# Reading a nanobody interface with PRTRC system protein C

The starting design is a 126-residue nanobody that lies along the N-terminal strand of its target, PRTRC system protein C from an unclassified Thioalkalivibrio.

Target: MTATTETMTRIFRLGATDFPDPDPQMQPDDVVELLQRNNPAMPPCQLGERSVEGNRLVFTLDKEPAKTKG

Starting design: QVQLVESGGGSVQAGGSLRLSCAASGNTSSIFRMGWFRQAPGKEREGVAALNLNYGIRYYADSVKGRFTVSLDNAKNTVYLQMNSLKPEDTALYYCAARVGTEYTRQFDESSYDYWGQGTQVTVSA

Modelled complex:
């Protein structure tokens, strides 16, 4: 036995809105894709800065710059 | 490119406390894991603590559990290692390390870290 773990709660934050973690075992990039599928009006976003707030790991979602092609 | 600079090392009597800092600069948004390692003279370098910023997990070696705490200051891109109840066997050169990318790996596997600091000395006298 060489290690112990302490698990934090993941939160995904877009502006003033906090989305709860739909699946703690899902990679954060996949979570963002899932959130966008479940919220079609959500702008295209990507993972930005990570921050720790007590027992919460907060992922800031950054809106992607507008693009002229797809 | 990420640069890591440790500070906060020093000498302290057994039972004392120190807080190590690891300031990260450069492309820090790509860092998904930070780890603390230590190497005592004549020993292999060993993992001490790690913070996984993808899954939100803190890891601690059994030898430091309950005495050491890893944390992050978001505004300064700085990871801390709070070391309490220090023992002479904690004497070592302490290194900060960072991994970029999102693939899983063992948290204390040295080969999984891409960037390393130069180390800061911690000396604990009886």
């Amino acid at each position: 036995m060489t290690a112990t773990t302490e698990t934090m709660t993941r939160i995904f934050r877009l502006g003033a809105t906090d989305f709860p973690d739909p699946d703690p075992q899902m990679q954060p990039d996949d979570v963002v894709e899932l959130l966008q599928r479940n919220n079609p009006a959500m702008p295209p976003c990507q993972l930005g800065e990570r921050s720790v707030e007590g027992n919460r790991l907060v992922f800031t979602l950054d809106k992607e710059p507008a693009k002229t092609k797809g | 490119q990420v640069q890591l600079v440790e500070s906060g090392g020093g000498s302290v009597q057994a039972g004392g406390s120190l807080r190590l800092s690891c300031a990260a600069s450069g492309n820090t948004s790509s860092i998904f894991r930070m780890g603390w390692f230590r190497q005592a003279p004549g020993k292999e370098r060993e993992g001490v603590a790690a913070l996984n910023l993808n899954y939100g997990i803190r890891y601690y070696a059994d030898s430091v559990k309950g005495r050491f705490t890893v944390s992050l200051d978001n505004a300064k891109n700085t990871v801390y290692l709070q070391m309490n109840s220090l023992k002479p066997e904690d004497t070592a050169l302490y290194y900060c390390a960072a991994r970029v990318g999102t693939e899983y790996t063992r948290q204390f596997d040295e080969s999984s870290y891409d960037y390393w600091g130069q180390g800061t000395q911690v000396t604990v006298s009886a």

Numbering is sequential along each chain, and residues belong to the binder unless labelled as the target's. G56 and R58 in CDR2, with framework Y60 and D62, pair backbone to backbone with target M8, E6, T4 and T2, respectively. Nearby, F32, L53 and N54 gather around target R50, while L72 and N74 rest on target V52 and S51. All structures and effects here come from computation, not laboratory measurement.

## 1. F32W+N52F+I57H+R58K

F32 rests on target R50, N52 grazes target L57, I57 meets target T5, and R58 engages target E6, M8 and G54. What does F32W+N52F+I57H+R58K do?

Result: It is expected to hurt badly, leaving no reliable pose. Lysine may not reproduce arginine's hydrogen bonding, though no mutation is isolated.

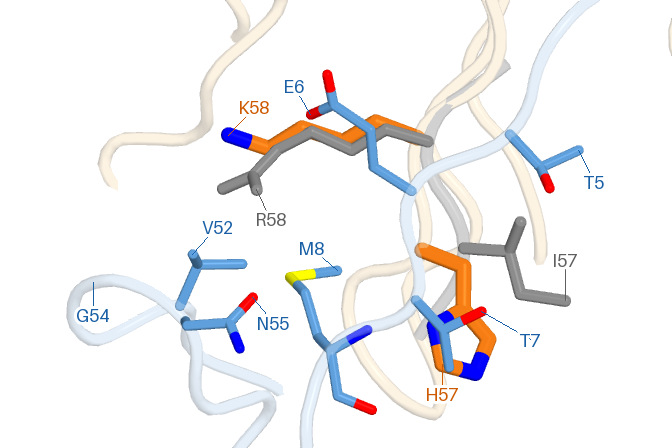
I57H and R58K overlaid on the earlier pose near target T5, E6 and M8, with old side chains gray, new ones orange and target residues blue. Dashes in these pictures mark polar contacts in a single prediction; the text counts only contacts that most of the models share.

## 2. T28I+R106P+Q107K+D109N

T28 in CDR1 and R106, Q107 and D109 in CDR3 make no lasting target contact. Does T28I+R106P+Q107K+D109N matter?

Result: This candidate is expected to hurt greatly and cannot be placed confidently. Contacts do not explain why; loop shape may change.

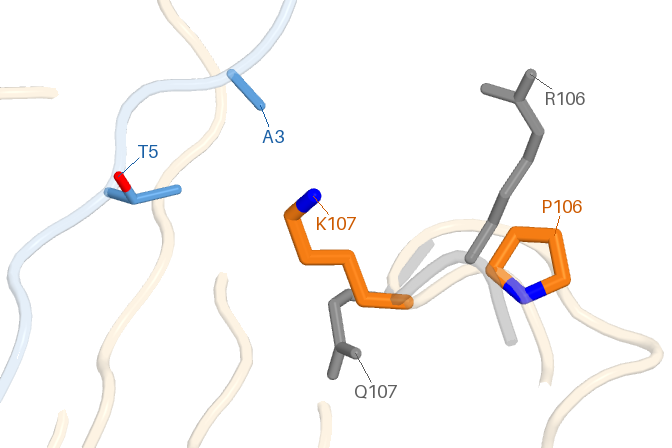
Q107K and R106P overlaid on the earlier pose, with target A3 and T5.

## 3. L53N+F108S

L53's backbone hydrogen-bonds to target R50, and F108 covers target A3. How does L53N+F108S fare?

Result: The pair is expected to hurt severely, and the pose becomes uncertain. Two polar replacements may remove useful hydrophobic packing.

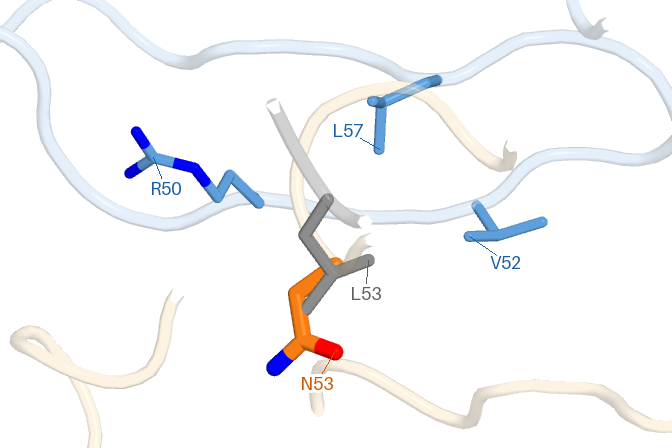
L53N overlaid on the earlier pose near target R50, V52 and L57.

## 4. F32W+L51Y+N54W+T102D

F32 touches target R50, L51 target M8, and N54 target R10, P28 and R50; T102 has no regular partner. What about F32W+L51Y+N54W+T102D?

Result: It is expected to hurt badly. No dependable pose emerges, perhaps because three larger aromatics crowd the site.

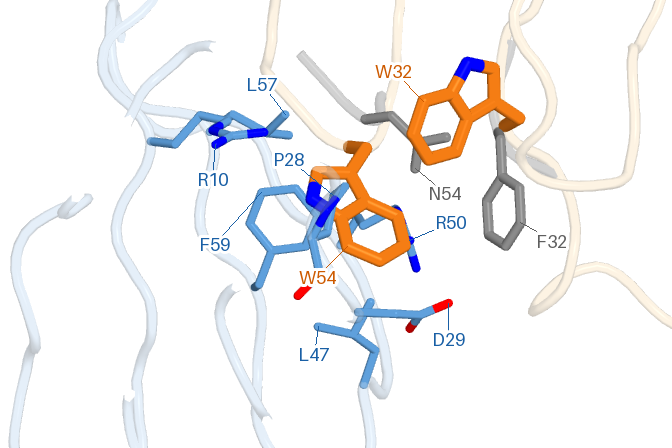
N54W and F32W overlaid on the earlier pose near target R10, P28 and R50.

## 5. I31P+L51I+G56Q+Y59R

I31 brushes target R50, L51 and G56 meet target M8, and Y59 lies against target T5. What follows from I31P+L51I+G56Q+Y59R?

Result: These mutations are expected to hurt greatly, leaving placement unresolved. Replacing G56 and Y59 may disturb the strand pairing.

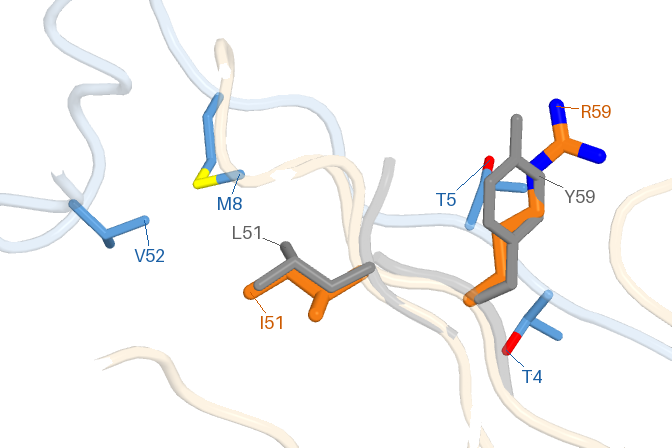
Y59R and L51I overlaid on the earlier pose near target T5 and M8.

## 6. S29L+R33A

Neither S29 nor R33 in CDR1 consistently touches the target. What does S29L+R33A do?

Result: It is expected to help and becomes the current lead. L29 settles against target E49, A33 makes no lasting contact, and D62 loses its packing on target T2. Leucine plausibly covers the carbon stretch of the glutamate, though removing R33 could also contribute.

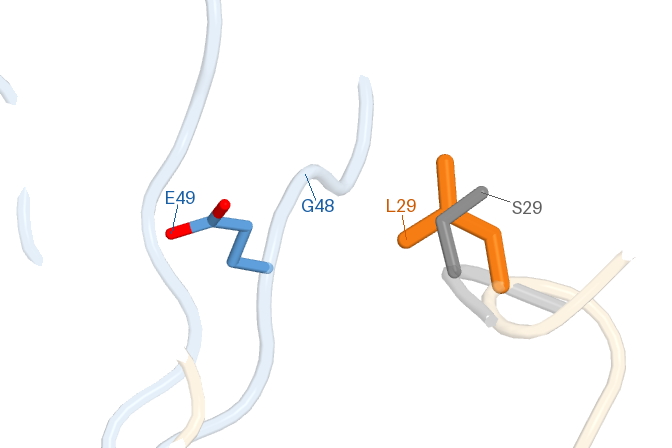
S29L beside target G48 and E49.

## 7. L51Y+Y55F+I57T+Y59S

L51 grazes target M8, Y55 rests on target Q25 and Q27, and I57 and Y59 share target T5. How does L51Y+Y55F+I57T+Y59S compare?

Result: It is expected to hurt severely, with no trustworthy pose. Smaller polar residues may cover target T5 poorly, or Y51 may not fit.

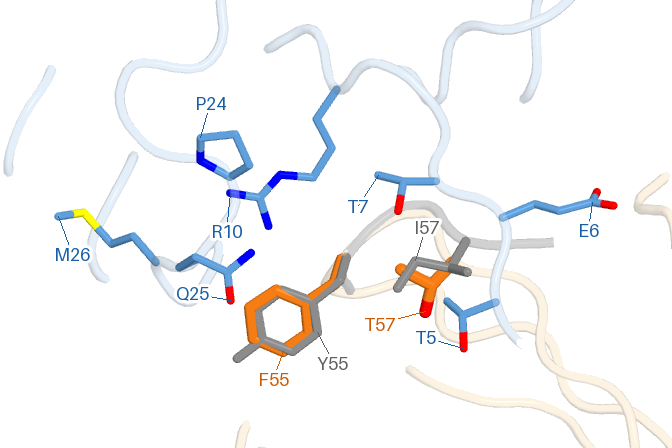
Y55F and I57T near target T5, R10 and Q25.

## 8. N54F+R99I

N54 touches target P28 and hydrogen-bonds to target R10 and R50; R99 in CDR3 lacks a steady partner. What comes of N54F+R99I?

Result: The pair is expected to help and joins the current lead. F54 keeps the backbone bond to target R10 and the packing on target P28. Target R50 loses its contacts with residues 54 and 32 but gains hydrogen bonds to the T28 and I31 backbones, plus packing from L53. An aromatic ring may suit the proline while freeing the arginine to engage the CDR1 backbone, although R99I's share is unknown.

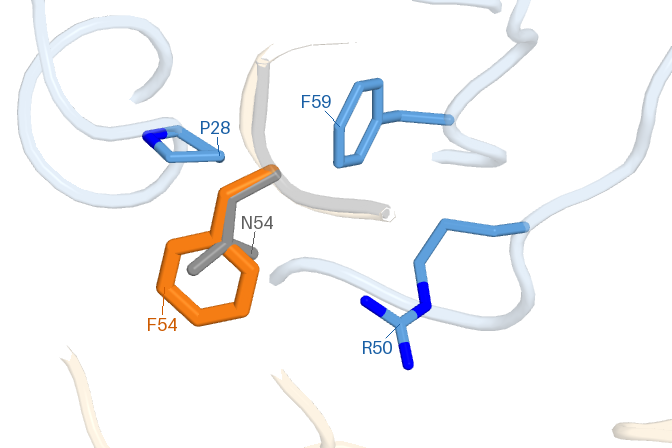
N54F among target P28, R50 and F59.

## 9. Y55Q+Y59G

Y55 leans on target Q27, and Y59 on target T5. What is the effect of Y55Q+Y59G?

Result: It is expected to hurt. Both replacements only skim the target, and the lost ring surfaces probably outweigh new packing by L51 on target M8 and N74 on target R50.

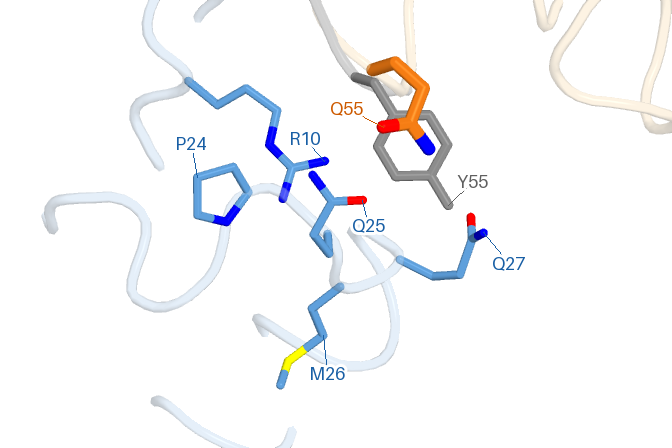
Y55Q near target R10, P24 and Q27.

## 10. I31Q+G56Y

The I31 and G56 backbones hydrogen-bond to target R50 and M8, respectively. How does I31Q+G56Y fare?

Result: This candidate is expected to hurt badly and has no convincing pose. Tyrosine may be too bulky where the backbones meet.

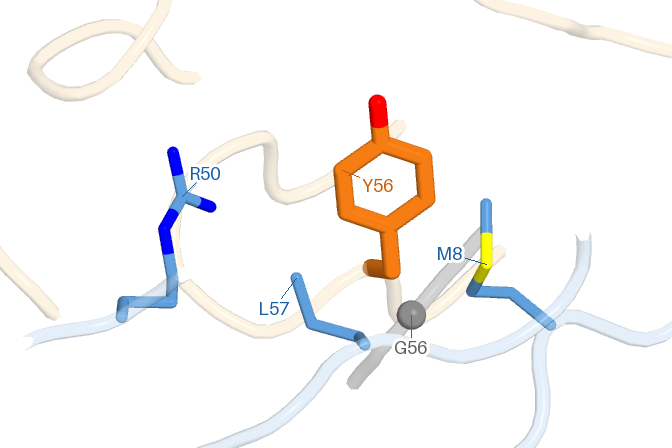
G56Y near target M8, R50 and L57.

## 11. F54L+Y55W

F54 engages target R10 and P28, while Y55 touches target Q27. What does F54L+Y55W do?

Result: It is expected to hurt greatly. L54 keeps both contacts, W55 spreads over target Q25, M26 and Q27, and Y104 and R106 reach the same loop. However, T28, L53 and L72 each lose a contact with target R50, suggesting that this loop is a poor trade for the arginine.

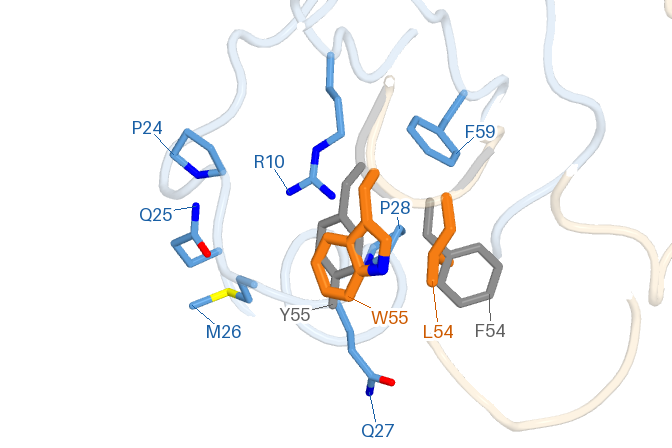
Y55W and F54L beside target Q25, M26, Q27 and P28.

## 12. L29H+G56W

L29 covers target G48 and E49, and G56 pairs with target M8. What about L29H+G56W?

Result: The pair is expected to hurt severely, leaving the pose undetermined. Bulk at position 56 is again a plausible cause, though L29H may contribute.

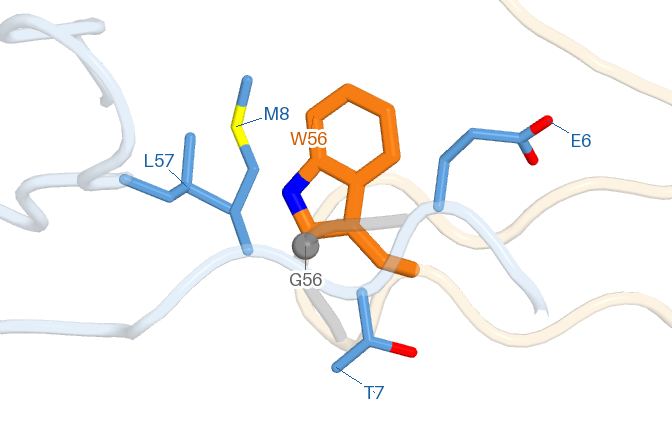
G56W near target T7, M8 and L57.

## 13. Y55K+T102I+Y104K+F108L

Y55 rests on target Q27, which T102 grazes; Y104 has no regular contact, and F108 covers target A3. How does Y55K+T102I+Y104K+F108L compare?

Result: It is expected to hurt. K55 and L108 make only glancing contacts, while I102 and K104 make none that last. Flexible lysine probably replaces the flat ring at position 55 poorly.

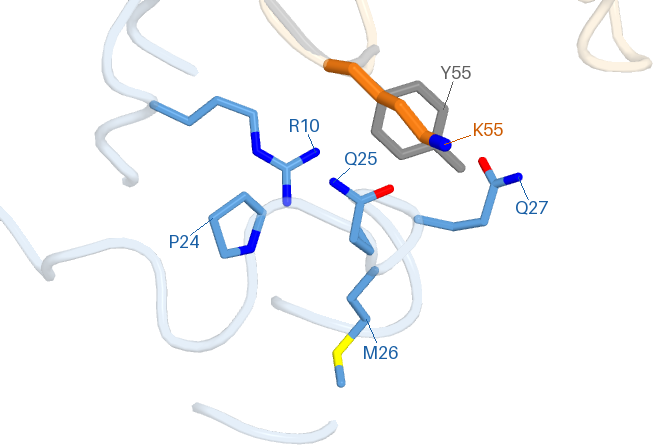
Y55K near target R10, Q25 and Q27.

## 14. L51A+R58Y

L51 brushes target M8 and V52; R58 lies on target M8 and hydrogen-bonds to target E6 and G54. What follows from L51A+R58Y?

Result: It is expected to hurt badly, with no reliable placement. Tyrosine may miss arginine's bond to the target G54 backbone, and alanine may leave a gap.

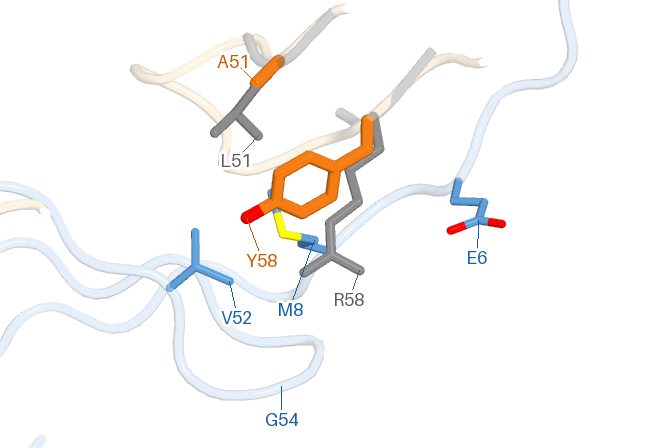
R58Y and L51A overlaid on the earlier pose near target E6, M8 and G54.

## 15. L51S+F108E

L51 lightly touches target M8 and V52, and F108 sits against target A3. What does L51S+F108E do?

Result: These mutations are expected to hurt greatly, and no clear pose remains. Polar and charged groups probably suit these nonpolar partners poorly.

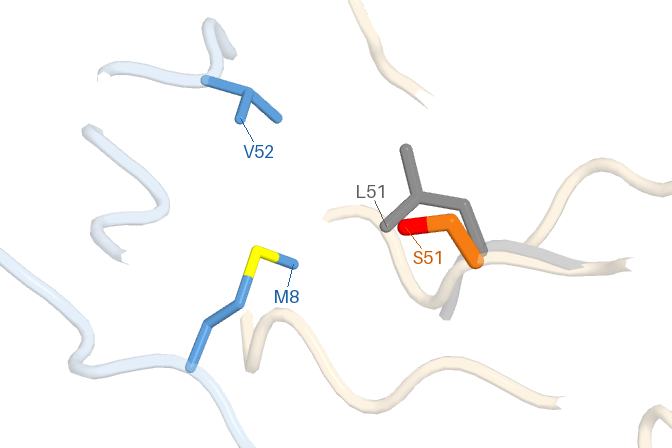
L51S overlaid on the earlier pose near target M8 and V52.

## 16. Y55K+I57M+Y59F+F108L

Y55 meets target Q27, I57 and Y59 target T5, and F108 target A3. How does Y55K+I57M+Y59F+F108L fare?

Result: It is expected to hurt severely. F59 holds target T5 and L51 gains packing on target M8, but K55, M57 and L108 merely graze the target. Several loosened contacts may add up.

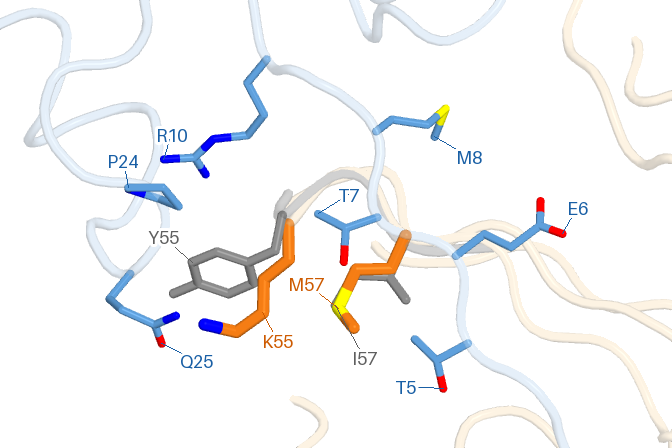
Y55K and I57M near target T5, M8, R10 and Q25.

## 17. L51V+F54V

L51 skims target M8 and V52, while F54 engages target R10 and P28. What comes of L51V+F54V?

Result: The pair is expected to hurt. V54 retains both contacts and N74 gains target E49 and R50, but Y55 slips off target Q27. The smaller valines may support CDR2 less well.

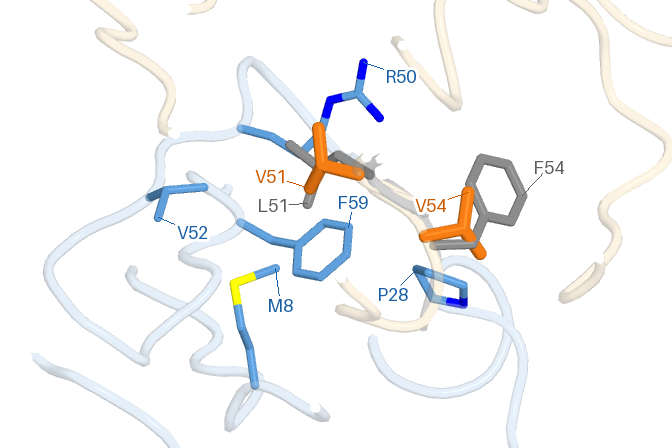
F54V and L51V near target M8, P28 and V52.

## 18. F54E+G56A

F54 contacts target R10 and P28, and G56 pairs with target M8. What is the effect of F54E+G56A?

Result: It is expected to hurt. Those contacts survive, and A56 adds packing on target M8, R10 and L57, but L53 loses its backbone bond to target R50. Either the new charge or the added methyl may shift the loop.

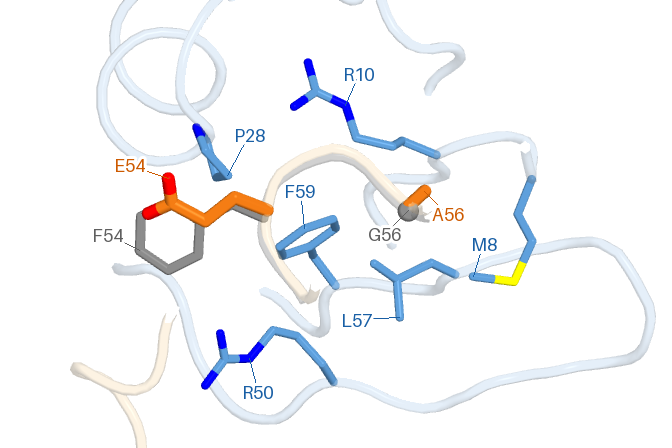
G56A and F54E among target M8, R10, P28 and R50.

## 19. Y104K+T105V+Q107E+F108L

In CDR3, Y104, T105 and Q107 lack lasting target contacts, while F108 covers target A3. What does Y104K+T105V+Q107E+F108L do?

Result: It is expected to help and becomes the current lead. L108 rests on target A3 and the other three remain unengaged, so their contacts do not explain the gain. Y104K and F108L also appear in candidate 13, so a losing combination need not rule out its parts.

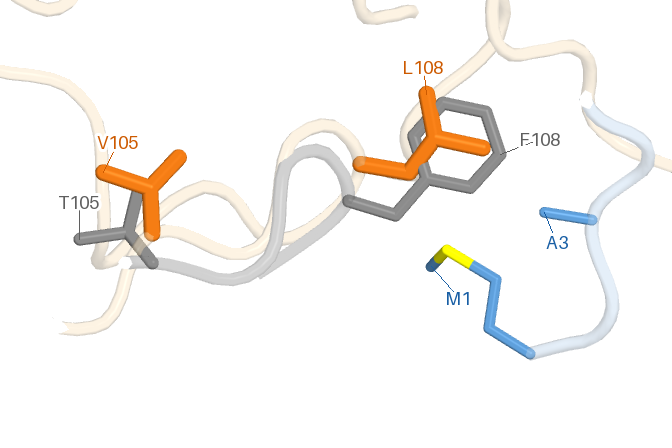
F108L and T105V, with target M1 and A3.

## What this target wants

The best design carries S29L+R33A+N54F+R99I+Y104K+T105V+Q107E+F108L. Together these are expected to help greatly relative to the start, and the predicted interface is moderately confident.

Final design: QVQLVESGGGSVQAGGSLRLSCAASGNTLSIFAMGWFRQAPGKEREGVAALNLFYGIRYYADSVKGRFTVSLDNAKNTVYLQMNSLKPEDTALYYCAAIVGTEKVRELDESSYDYWGQGTQVTVSA

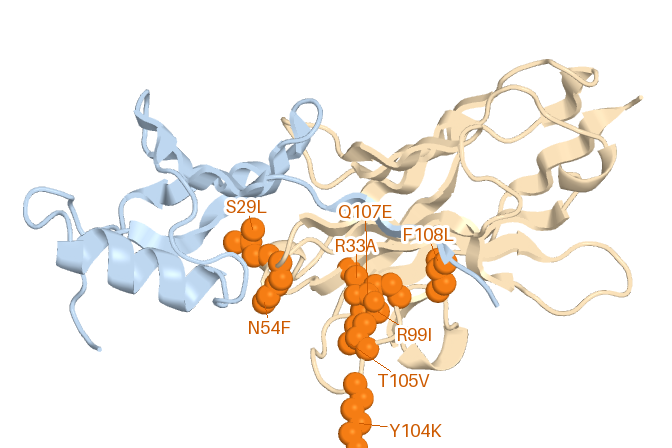
The final complex, with the target pale blue, the binder pale orange and mutated side chains as orange spheres.

The predictions favor keeping the backbone pairing of G56, R58, Y60 and D62 with the target's N-terminal strand. They favor nonpolar or aromatic cover alongside it: L51 on target M8, I57 and Y59 on target T5, and leucine or phenylalanine at 108 on target A3. They also favor L29 against target G48 and E49, F54 on target P28, Y55 on target Q27, and backbone hydrogen bonds from positions 28, 31 and 53 to target R50.

They disfavor bulk at 56, replacing L51, Y55 or R58, polar residues at 108, and trading target R50 contacts for others. Because every candidate combines mutations, each single-position preference remains an inference.